# Substitutions in a nanobody against a probable inosine/xanthosine triphosphatase

The starting design, a 122-residue nanobody, sat across a helix and neighbouring strands of a probable inosine/xanthosine triphosphatase from Chloroflexota. All structures and binding outcomes here are predictions, with no affinity measurements behind them.

Target: MEILTVAVGTLNPVKIAATREVIHFYWPRARVEGVDVPSGVSPQPWGVEEMLRGARHRAERARALLDADLGVGMEGGVEDIPQAGGVFLSGWAAVVTRSGRVSFGSGGRVLLPPRLVERLRAGEELGPAMDVLSGQVNTKHTVGSVGILTRGFVKRGSQFAVALAYALAPLLHPEWYGEMDDG

Starting binder: EVQLQASGGGLVQAGGSLRLSCAASGSTSSIDFMAWYRQSPGKERELVAKSLDKSTYDADSVKGRFTISNDAAKNTVDLQMNSLKPEDTAVYYCNAISFEDTWSRTYEKKVWGQGTQVTVSS

Predicted complex (target, then binder):
């Protein structure tokens, strides 16, 4: 598969940089460009299905707008996993090819503090709610919630890079995965 | 279903301006983005500009001269064409694109309007 152009459905510089890092590992000459497209879901997605729809929506529309070989969408959100102690923050990446193939990947999950969850249930978005809880100002978007919660071990860009790399796995091994029909 | 009506074509001298308009009717809530294409005699139809929400893209051949804009309240997309050249002479078509998706595949569905002739004289 030859990828020369990649459209990322965001203007967030952390997500664009993570996309460029992963894409250039596989396709060093590919051009990666961010574009502002809507997610089609709430600003604070709740549940895996909503995150997947948002990520796919961004990937699909970015690819189509720029007529790229590959579209990339990344969506963060939260999900209840009561068996694991509560509400988790997770992030998902979606990729969409020119032929319309869709694939997803996730970079992991982190348990959220109960006070943060209360604010999210009241309708606040994660970034502002984390700023209130931590007493920090989210001025650069480089740290993110996973960075704060892990005291700097996990960087936000790394989470999205892993998610994207996982989303690409079926495209990198087409003989093993075959066509991804819905079923 | 969606129907598209293009208007605003005509004859103009080189260096002049025209404004094309494309009105959508029917099931317009399903439209994801709208675009303008053109087709010159003996050539294939080519993209001129696309609009999705607040984001736009222009072909290199018209960059800086043409501006695509939308009016969601009227379900219209317009193409403002400035500094027209004889090479811009073509039939201009608008189209609307919607997506039909599954978890493993996306599908683009395109609807085309009737063309409107633009002729730029020397």
């Amino acid at each position: 598969m030859e990828i020369l152009t990649v459209a990322v459905g965001t203007l967030n510089p952390v997500k664009i940089a993570a996309t460029r890092e992963v894409i250039h590992f596989y396709w060093p000459r590919a051009r990666v460009e961010g574009v502002d497209v809507p997610s089609g879901v709430s600003p604070q997605p709740w549940g895996v299905e909503e995150m997947l729809r948002g990520a796919r929506h961004r990937a699909e529309r970015a690819r189509a707008l720029l007529d790229a070989d590959l579209g990339v969408g990344m969506e963060g959100g939260v999900e209840d996993i009561p068996q694991a102690g509560g509400v988790f923050l997770s992030g998902w990446a979606a990729v969409v090819t020119r032929s319309g193939r869709v694939s997803f990947g996730s970079g992991g999950r982190v348990l959220l503090p109960p006070r943060l969850v209360e604010r999210l249930r009241a309708g606040e978005e994660l970034g502002p709610a984390m700023d209130v809880l931590s007493g920090q100002v989210n001025t650069k978007h480089t740290v993110g919630s996973v960075g704060i919660l892990t005291r700097g071990f996990v960087k936000r860009g790394s989470q999205f890079a892993v998610a994207l790399a996982y989303a690409l796995a079926p495209l990198l091994h087409p003989e093993w995965y075959g066509e991804m029909d819905d079923g | 279903e969606v129907q598209l009506q293009a208007s605003g074509g005509g004859l103009v001298q080189a260096g002049g301006s025209l404004r094309l308009s494309c009105a959508a009717s029917g099931s317009t809530s399903s439209i994801d983005f709208m675009a303008w294409y053109r087709q010159s005699p003996g050539k294939e139809r080519e993209l001129v500009a696309k609009s999705l929400d607040k984001s736009t893209y222009d072909a290199d051949s018209v960059k800086g001269r043409f501006t695509i804009s939308n009016d969601a309240a009227k379900n219209t997309v317009d193409l403002q064409m400035n500094s027209l050249k004889p090479e811009d002479t073509a039939v201009y078509y608008c189209n609307a694109i919607s997506f039909e998706d599954t978890w493993s595949r996306t599908y683009e569905k395109k609807v085309w309007g009737q063309g409107t002739q633009v002729t730029v004289s020397s």

Numbering is sequential along each chain. In CDR1, D32 formed a salt bridge with target R61, and F33 rested on target A64. In CDR2, K50, L52 and Y57 together covered target V37, R61, L65 and L66. CDR3 laid F99 and W103 along the helix, paired backbone to backbone with target V102 and G100, and made salt bridges to target R56 and R63. Each step began from the best design so far, the incumbent.

## Step 1: D101N

The predicted verdict on D101N was an equivalent binder. Asparagine gave up the salt bridge to target R56 but removed a negative charge beside target E60, changes that may have cancelled. Binder W103 also lost some helix contacts. The starting design stayed.

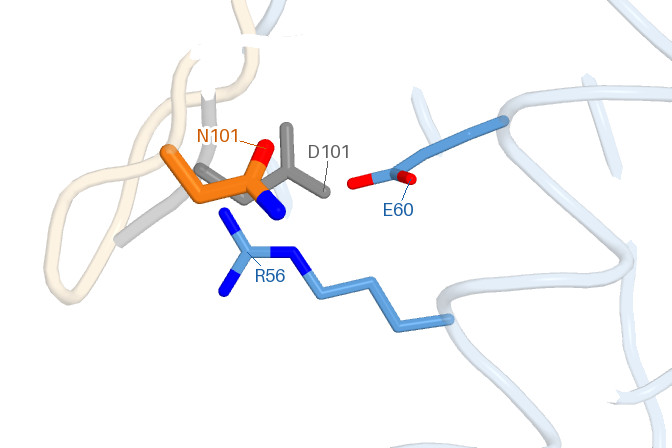
D101N beside target R56 and E60, with the old side chain gray, the new one orange and target residues blue. In every panel, a dashed line is a polar contact in that particular model; the text follows the consensus of the predictions, so the two can differ.

## Step 2: D32S, L52F, W103V, T106Y

This variant showed a large loss in predicted affinity, with no reliable pose. Serine could not reproduce D32's salt bridge, and valine offered much less surface than W103, but no single substitution could be blamed.

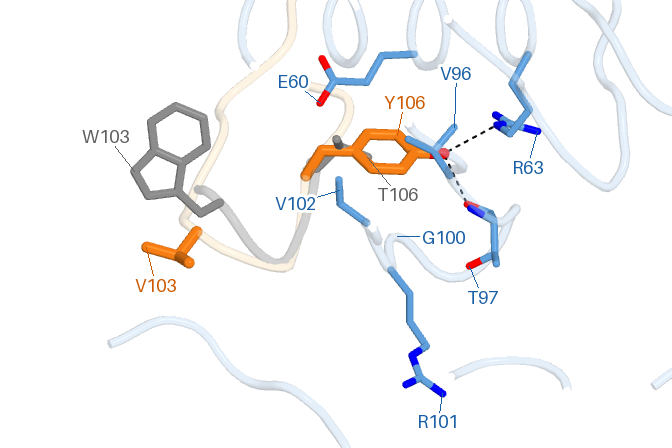
T106Y and W103V, with target E60, R63 and V102.

## Step 3: L52F, Y57R, F99V, R105Q

Binding was expected to fall far below the incumbent's. The variant could not be placed with confidence; altering three packing residues at once, binder L52, Y57 and F99, may have spoiled the fit around the helix.

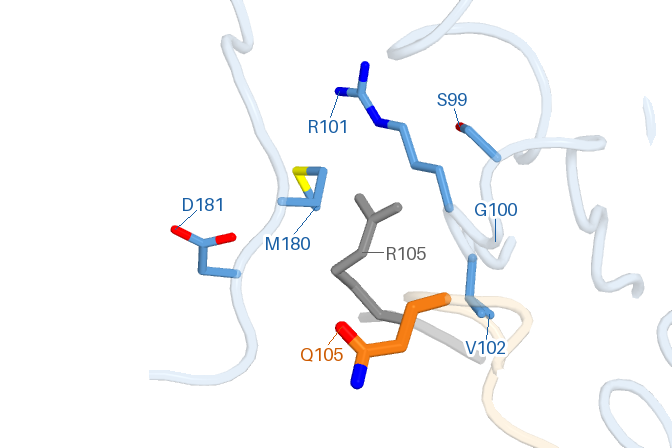
R105Q overlaid on the earlier pose, near target S99 and G100.

## Step 4: L52I, F99I

With this pair, the interface was predicted to bind far worse, and its geometry was uncertain. Both original residues had touched target R61. Isoleucine is also hydrophobic, but branches nearer the backbone and may have fitted differently.

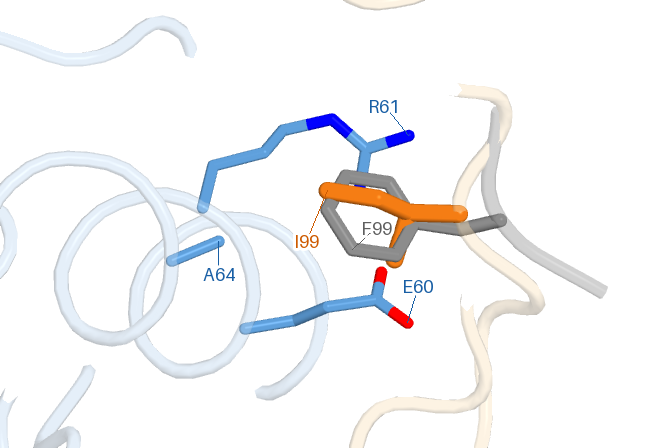
F99I overlaid on the earlier pose, near target E60, R61 and A64.

## Step 5: Y57K, F99I, S104Y, T106Y

The computed verdict was a greatly improved binder, which became the incumbent. Y106 kept the backbone pairing with target G100 and, while leaving target R56, added hydrogen bonds to target R63 and the T97 backbone. A ring tipped with a hydroxyl plausibly suited this partly polar patch.

Y104 preserved the backbone bond to target V102. K57, with its long aliphatic stem, still lay against target L65 and L66, while I99 kept target E60 and R61 but lost A64. The gain belonged to the four substitutions together.

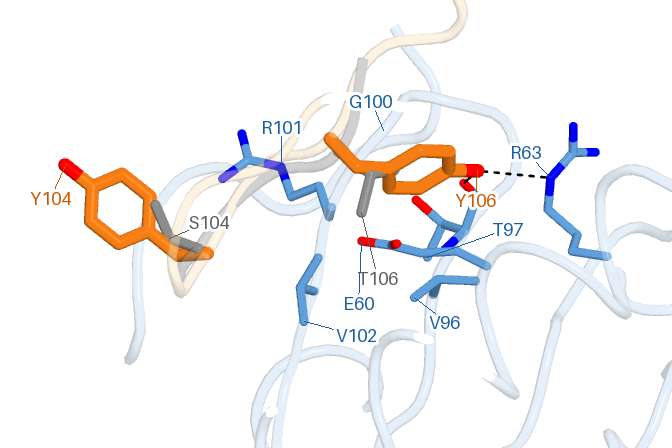
T106Y and S104Y, with target R63, T97, G100 and V102.

## Step 6: F33Y, L52W, D101H, R105S

Predicted affinity dropped sharply, and no dependable pose emerged. Tryptophan may have crowded the space by target V37, P38 and R61, and histidine could not replace the salt bridge to target R56.

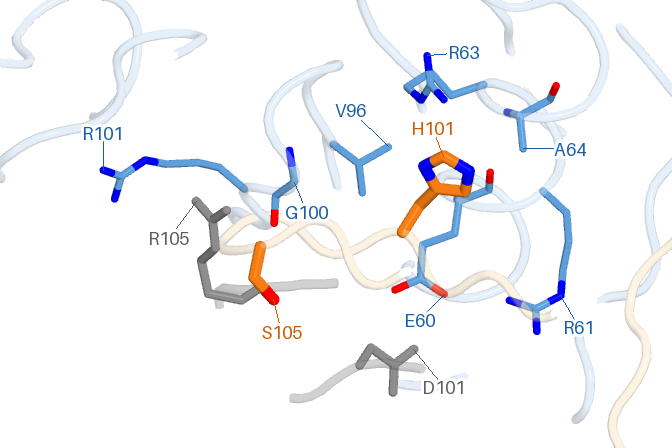
D101H and R105S overlaid on the earlier pose, with target E60, R61 and G100.

## Step 7: D101R, Y106T

Binding was expected to decrease relative to the incumbent. The new arginine paired with target E60 but sat near the positive target R56 and R61. Threonine lost the tyrosine's contacts with target R63, V96, T97 and V102, and binder W103 lost part of its helix packing. Either substitution could have contributed.

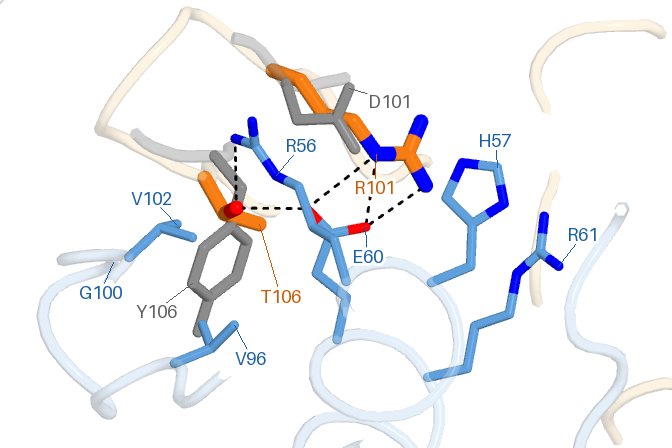
Y106T and D101R, with target R56, E60, R61 and V96.

## Step 8: F33L

For F33L, the modelled interface bound better, and the substitution was carried forward. Phenylalanine had touched only target A64, whereas leucine reached both A64 and L65. The smaller, flexible side chain probably matched this aliphatic patch more closely. Binder R105 also gained contact with target D181.

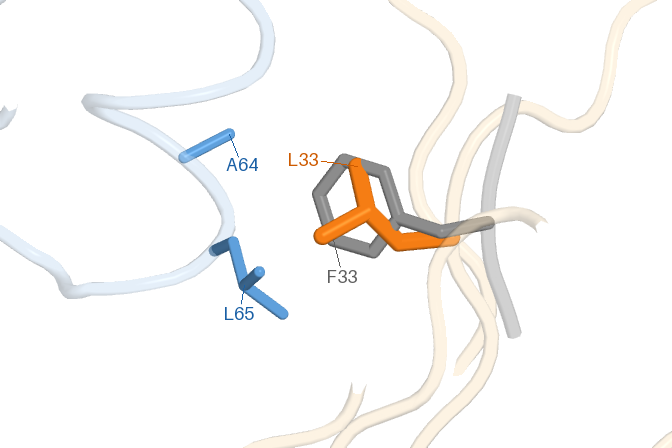
F33L beside target A64 and L65.

## Step 9: D32N, S55Y, D101G, Y104F

The predicted verdict was a severely impaired binder. The salt bridges to target R61 and R56 disappeared, as did S55's hydrogen bond to the target D36 backbone, and G101 made no steady contact. New packing by binder Y55 and F104 apparently did not compensate.

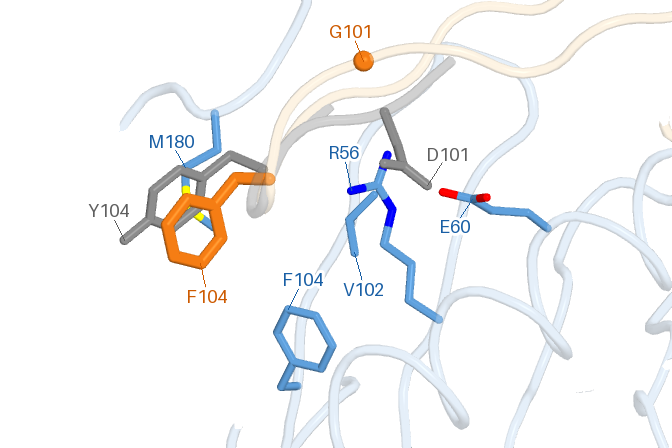
Y104F and D101G, with target R56, E60, V102 and M180.

## Step 10: L52I

L52I alone brought a large loss in computed affinity and left the pose unresolved. Leucine had nestled against target V37, P38 and R61. Merely moving a methyl branch was enough, suggesting sensitivity to shape in this background.

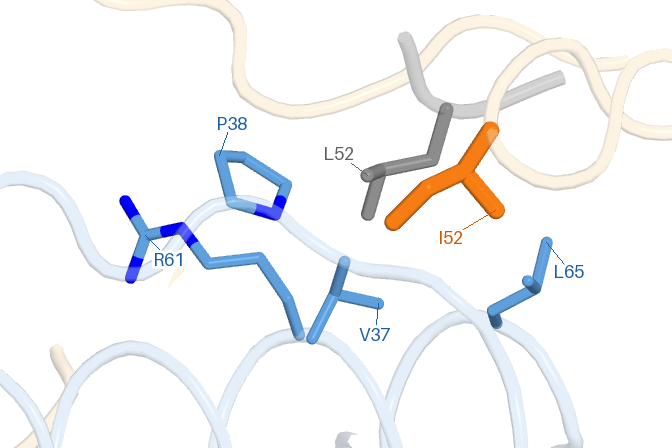
L52I overlaid on the earlier pose, near target V37, P38 and R61.

## Step 11: S55N, R105N

Binding was expected to decrease steeply. S55 and R105 had hydrogen-bonded to the target backbone at D36 and D181, respectively. Asparagine may have had unsuitable reach, though no trustworthy pose was available to show it.

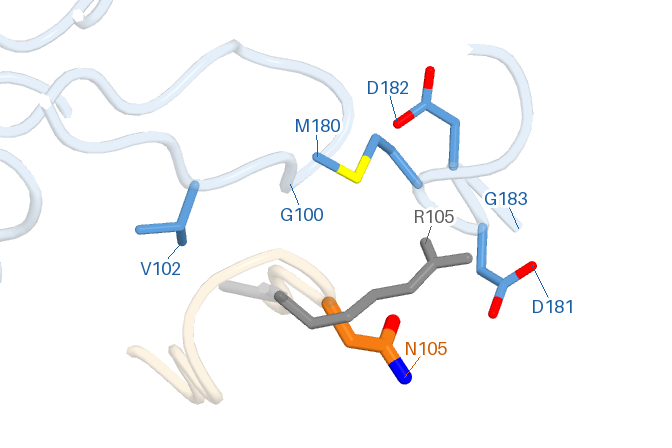
R105N overlaid on the earlier pose, near target D181 and D182.

## Step 12: L33R, K50G, L52I, R105G

This interface was predicted to bind far worse, with no settled arrangement. Arginine put a charge where leucine had met target A64 and L65, and the glycines removed two contacting side chains. L52I had also been damaging alone.

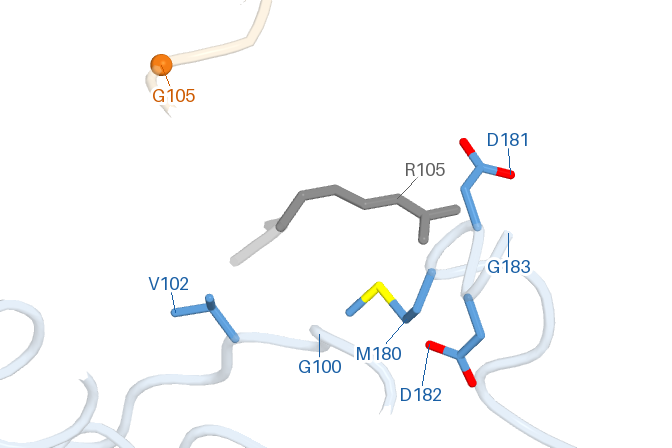
R105G overlaid on the earlier pose, near target M180, D181 and D182.

## Step 13: S55N, W103Y, R105N, Y106I

The computed verdict was a heavily impaired binder, without a reliable pose. Two broadly packed aromatic residues changed, but the pair from step 11 was also present, so their own cost remained unknown.

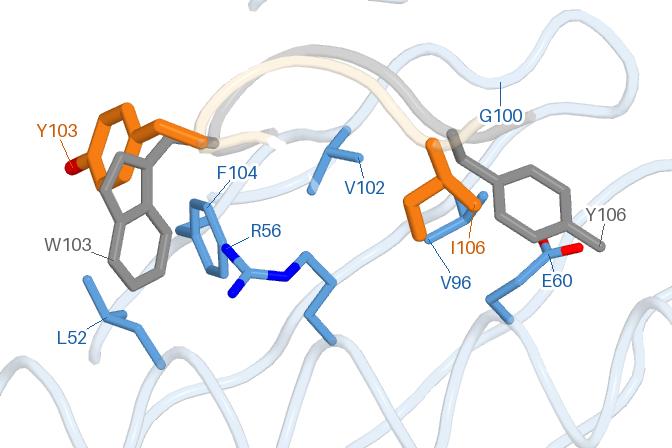
Y106I and W103Y, with target L52, R56, V96 and F104.

## Step 14: T56I, D101Y, T102L, W103D

This set caused a large loss in predicted affinity, and its placement was uncertain. Aspartate probably could not replace tryptophan's broad surface against target L52, R53 and F104, and D101Y removed the charge paired with target R56.

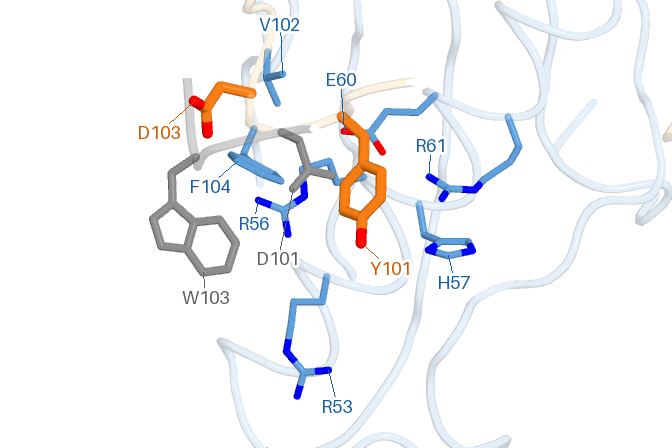
W103D and D101Y overlaid on the earlier pose, with target R53, R56 and F104.

## Step 15: K57E, Y104F

Binding was expected to drop far below the incumbent's, and no convincing pose was found. Binder K57 had lain on target L65 and L66, and Y104 on target M180. Those contacts did not explain why reversing a charge and removing a hydroxyl cost so much.

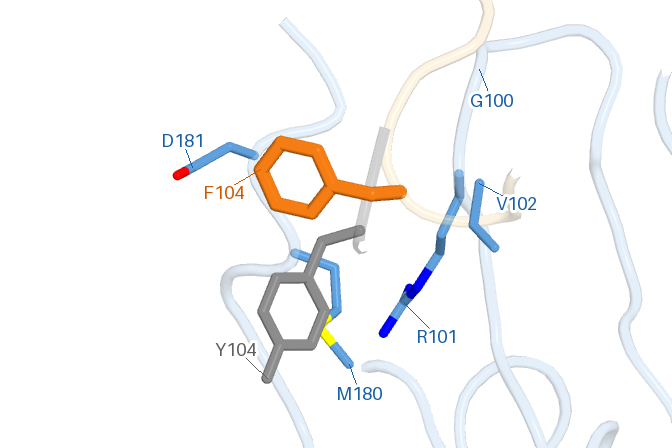
Y104F overlaid on the earlier pose, near target V102 and M180.

## Step 16: L52I, T102G

With this pair, the interface was predicted to bind better, giving a new incumbent. I52 traded target V37 for L65 while keeping P38 and R61. G102 retained the backbone hydrogen bond to target R56, and the backbones of binder W103 and Y104 gained bonds to target D182.

Only T102G separated this variant from step 10, so glycine made the difference when I52 was present. Its flexibility may have let CDR3 settle differently, but it was never tried alone.

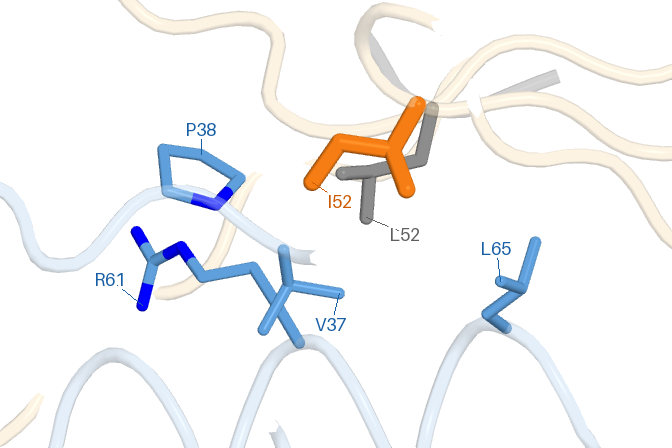
L52I among target V37, P38, R61 and L65.

## Step 17: D101Q, Y106T

The predicted verdict was a roughly equivalent binder, and the incumbent stayed. Q101 exchanged the salt bridge to target R56 for a hydrogen bond to target E60. T106 lost much of the tyrosine's packing but hydrogen-bonded to both those residues. Relief of the repulsion with E60 may have helped offset the losses.

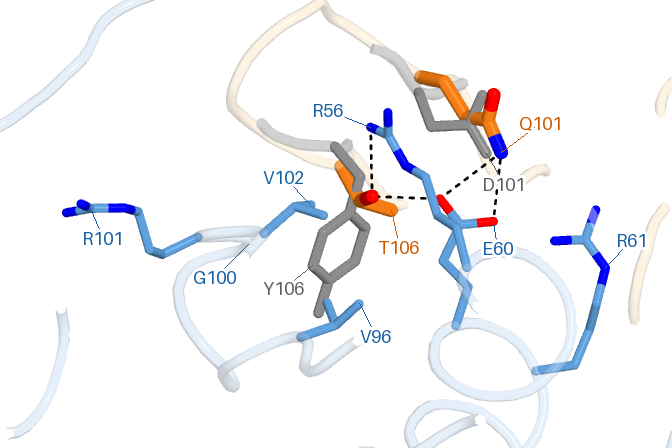
Y106T and D101Q, with target R56, E60, V96 and V102.

## The resulting design

The overall best came from step 16. It carried F33L, L52I, Y57K, F99I, T102G, S104Y and T106Y, and was predicted to bind far better than the start, with a confidently modelled interface.

Final binder: EVQLQASGGGLVQAGGSLRLSCAASGSTSSIDLMAWYRQSPGKERELVAKSIDKSTKDADSVKGRFTISNDAAKNTVDLQMNSLKPEDTAVYYCNAISIEDGWYRYYEKKVWGQGTQVTVSS

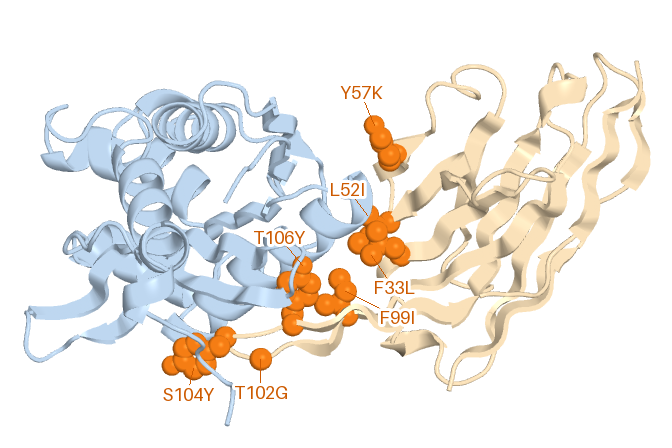
The whole final complex, with the target pale blue, the binder pale orange and side chains that differ from the start as orange spheres.

## What this target wants

The predictions favored aliphatic packing from binder L33, I52, K57 and I99 along target E60 to L66, with I52 succeeding only alongside G102. In CDR3 they favored W103 against the helix, backbone pairing from positions 104 and 106, and tyrosines at both, although T106 with Q101 did about as well.

Acidic binder residues D32, D101 and E108 met target R61, R56 and R63. Position 101, also close to target E60, tolerated a neutral amide. Binder K50, S55 and R105 supplied hydrogen bonds to the target backbone.

The predictions disfavored variants with aromatics at binder position 52, glutamate at 57, or replacements for D32, S55, W103 or R105. All those changes came in combinations, so they remain cautions rather than isolated effects.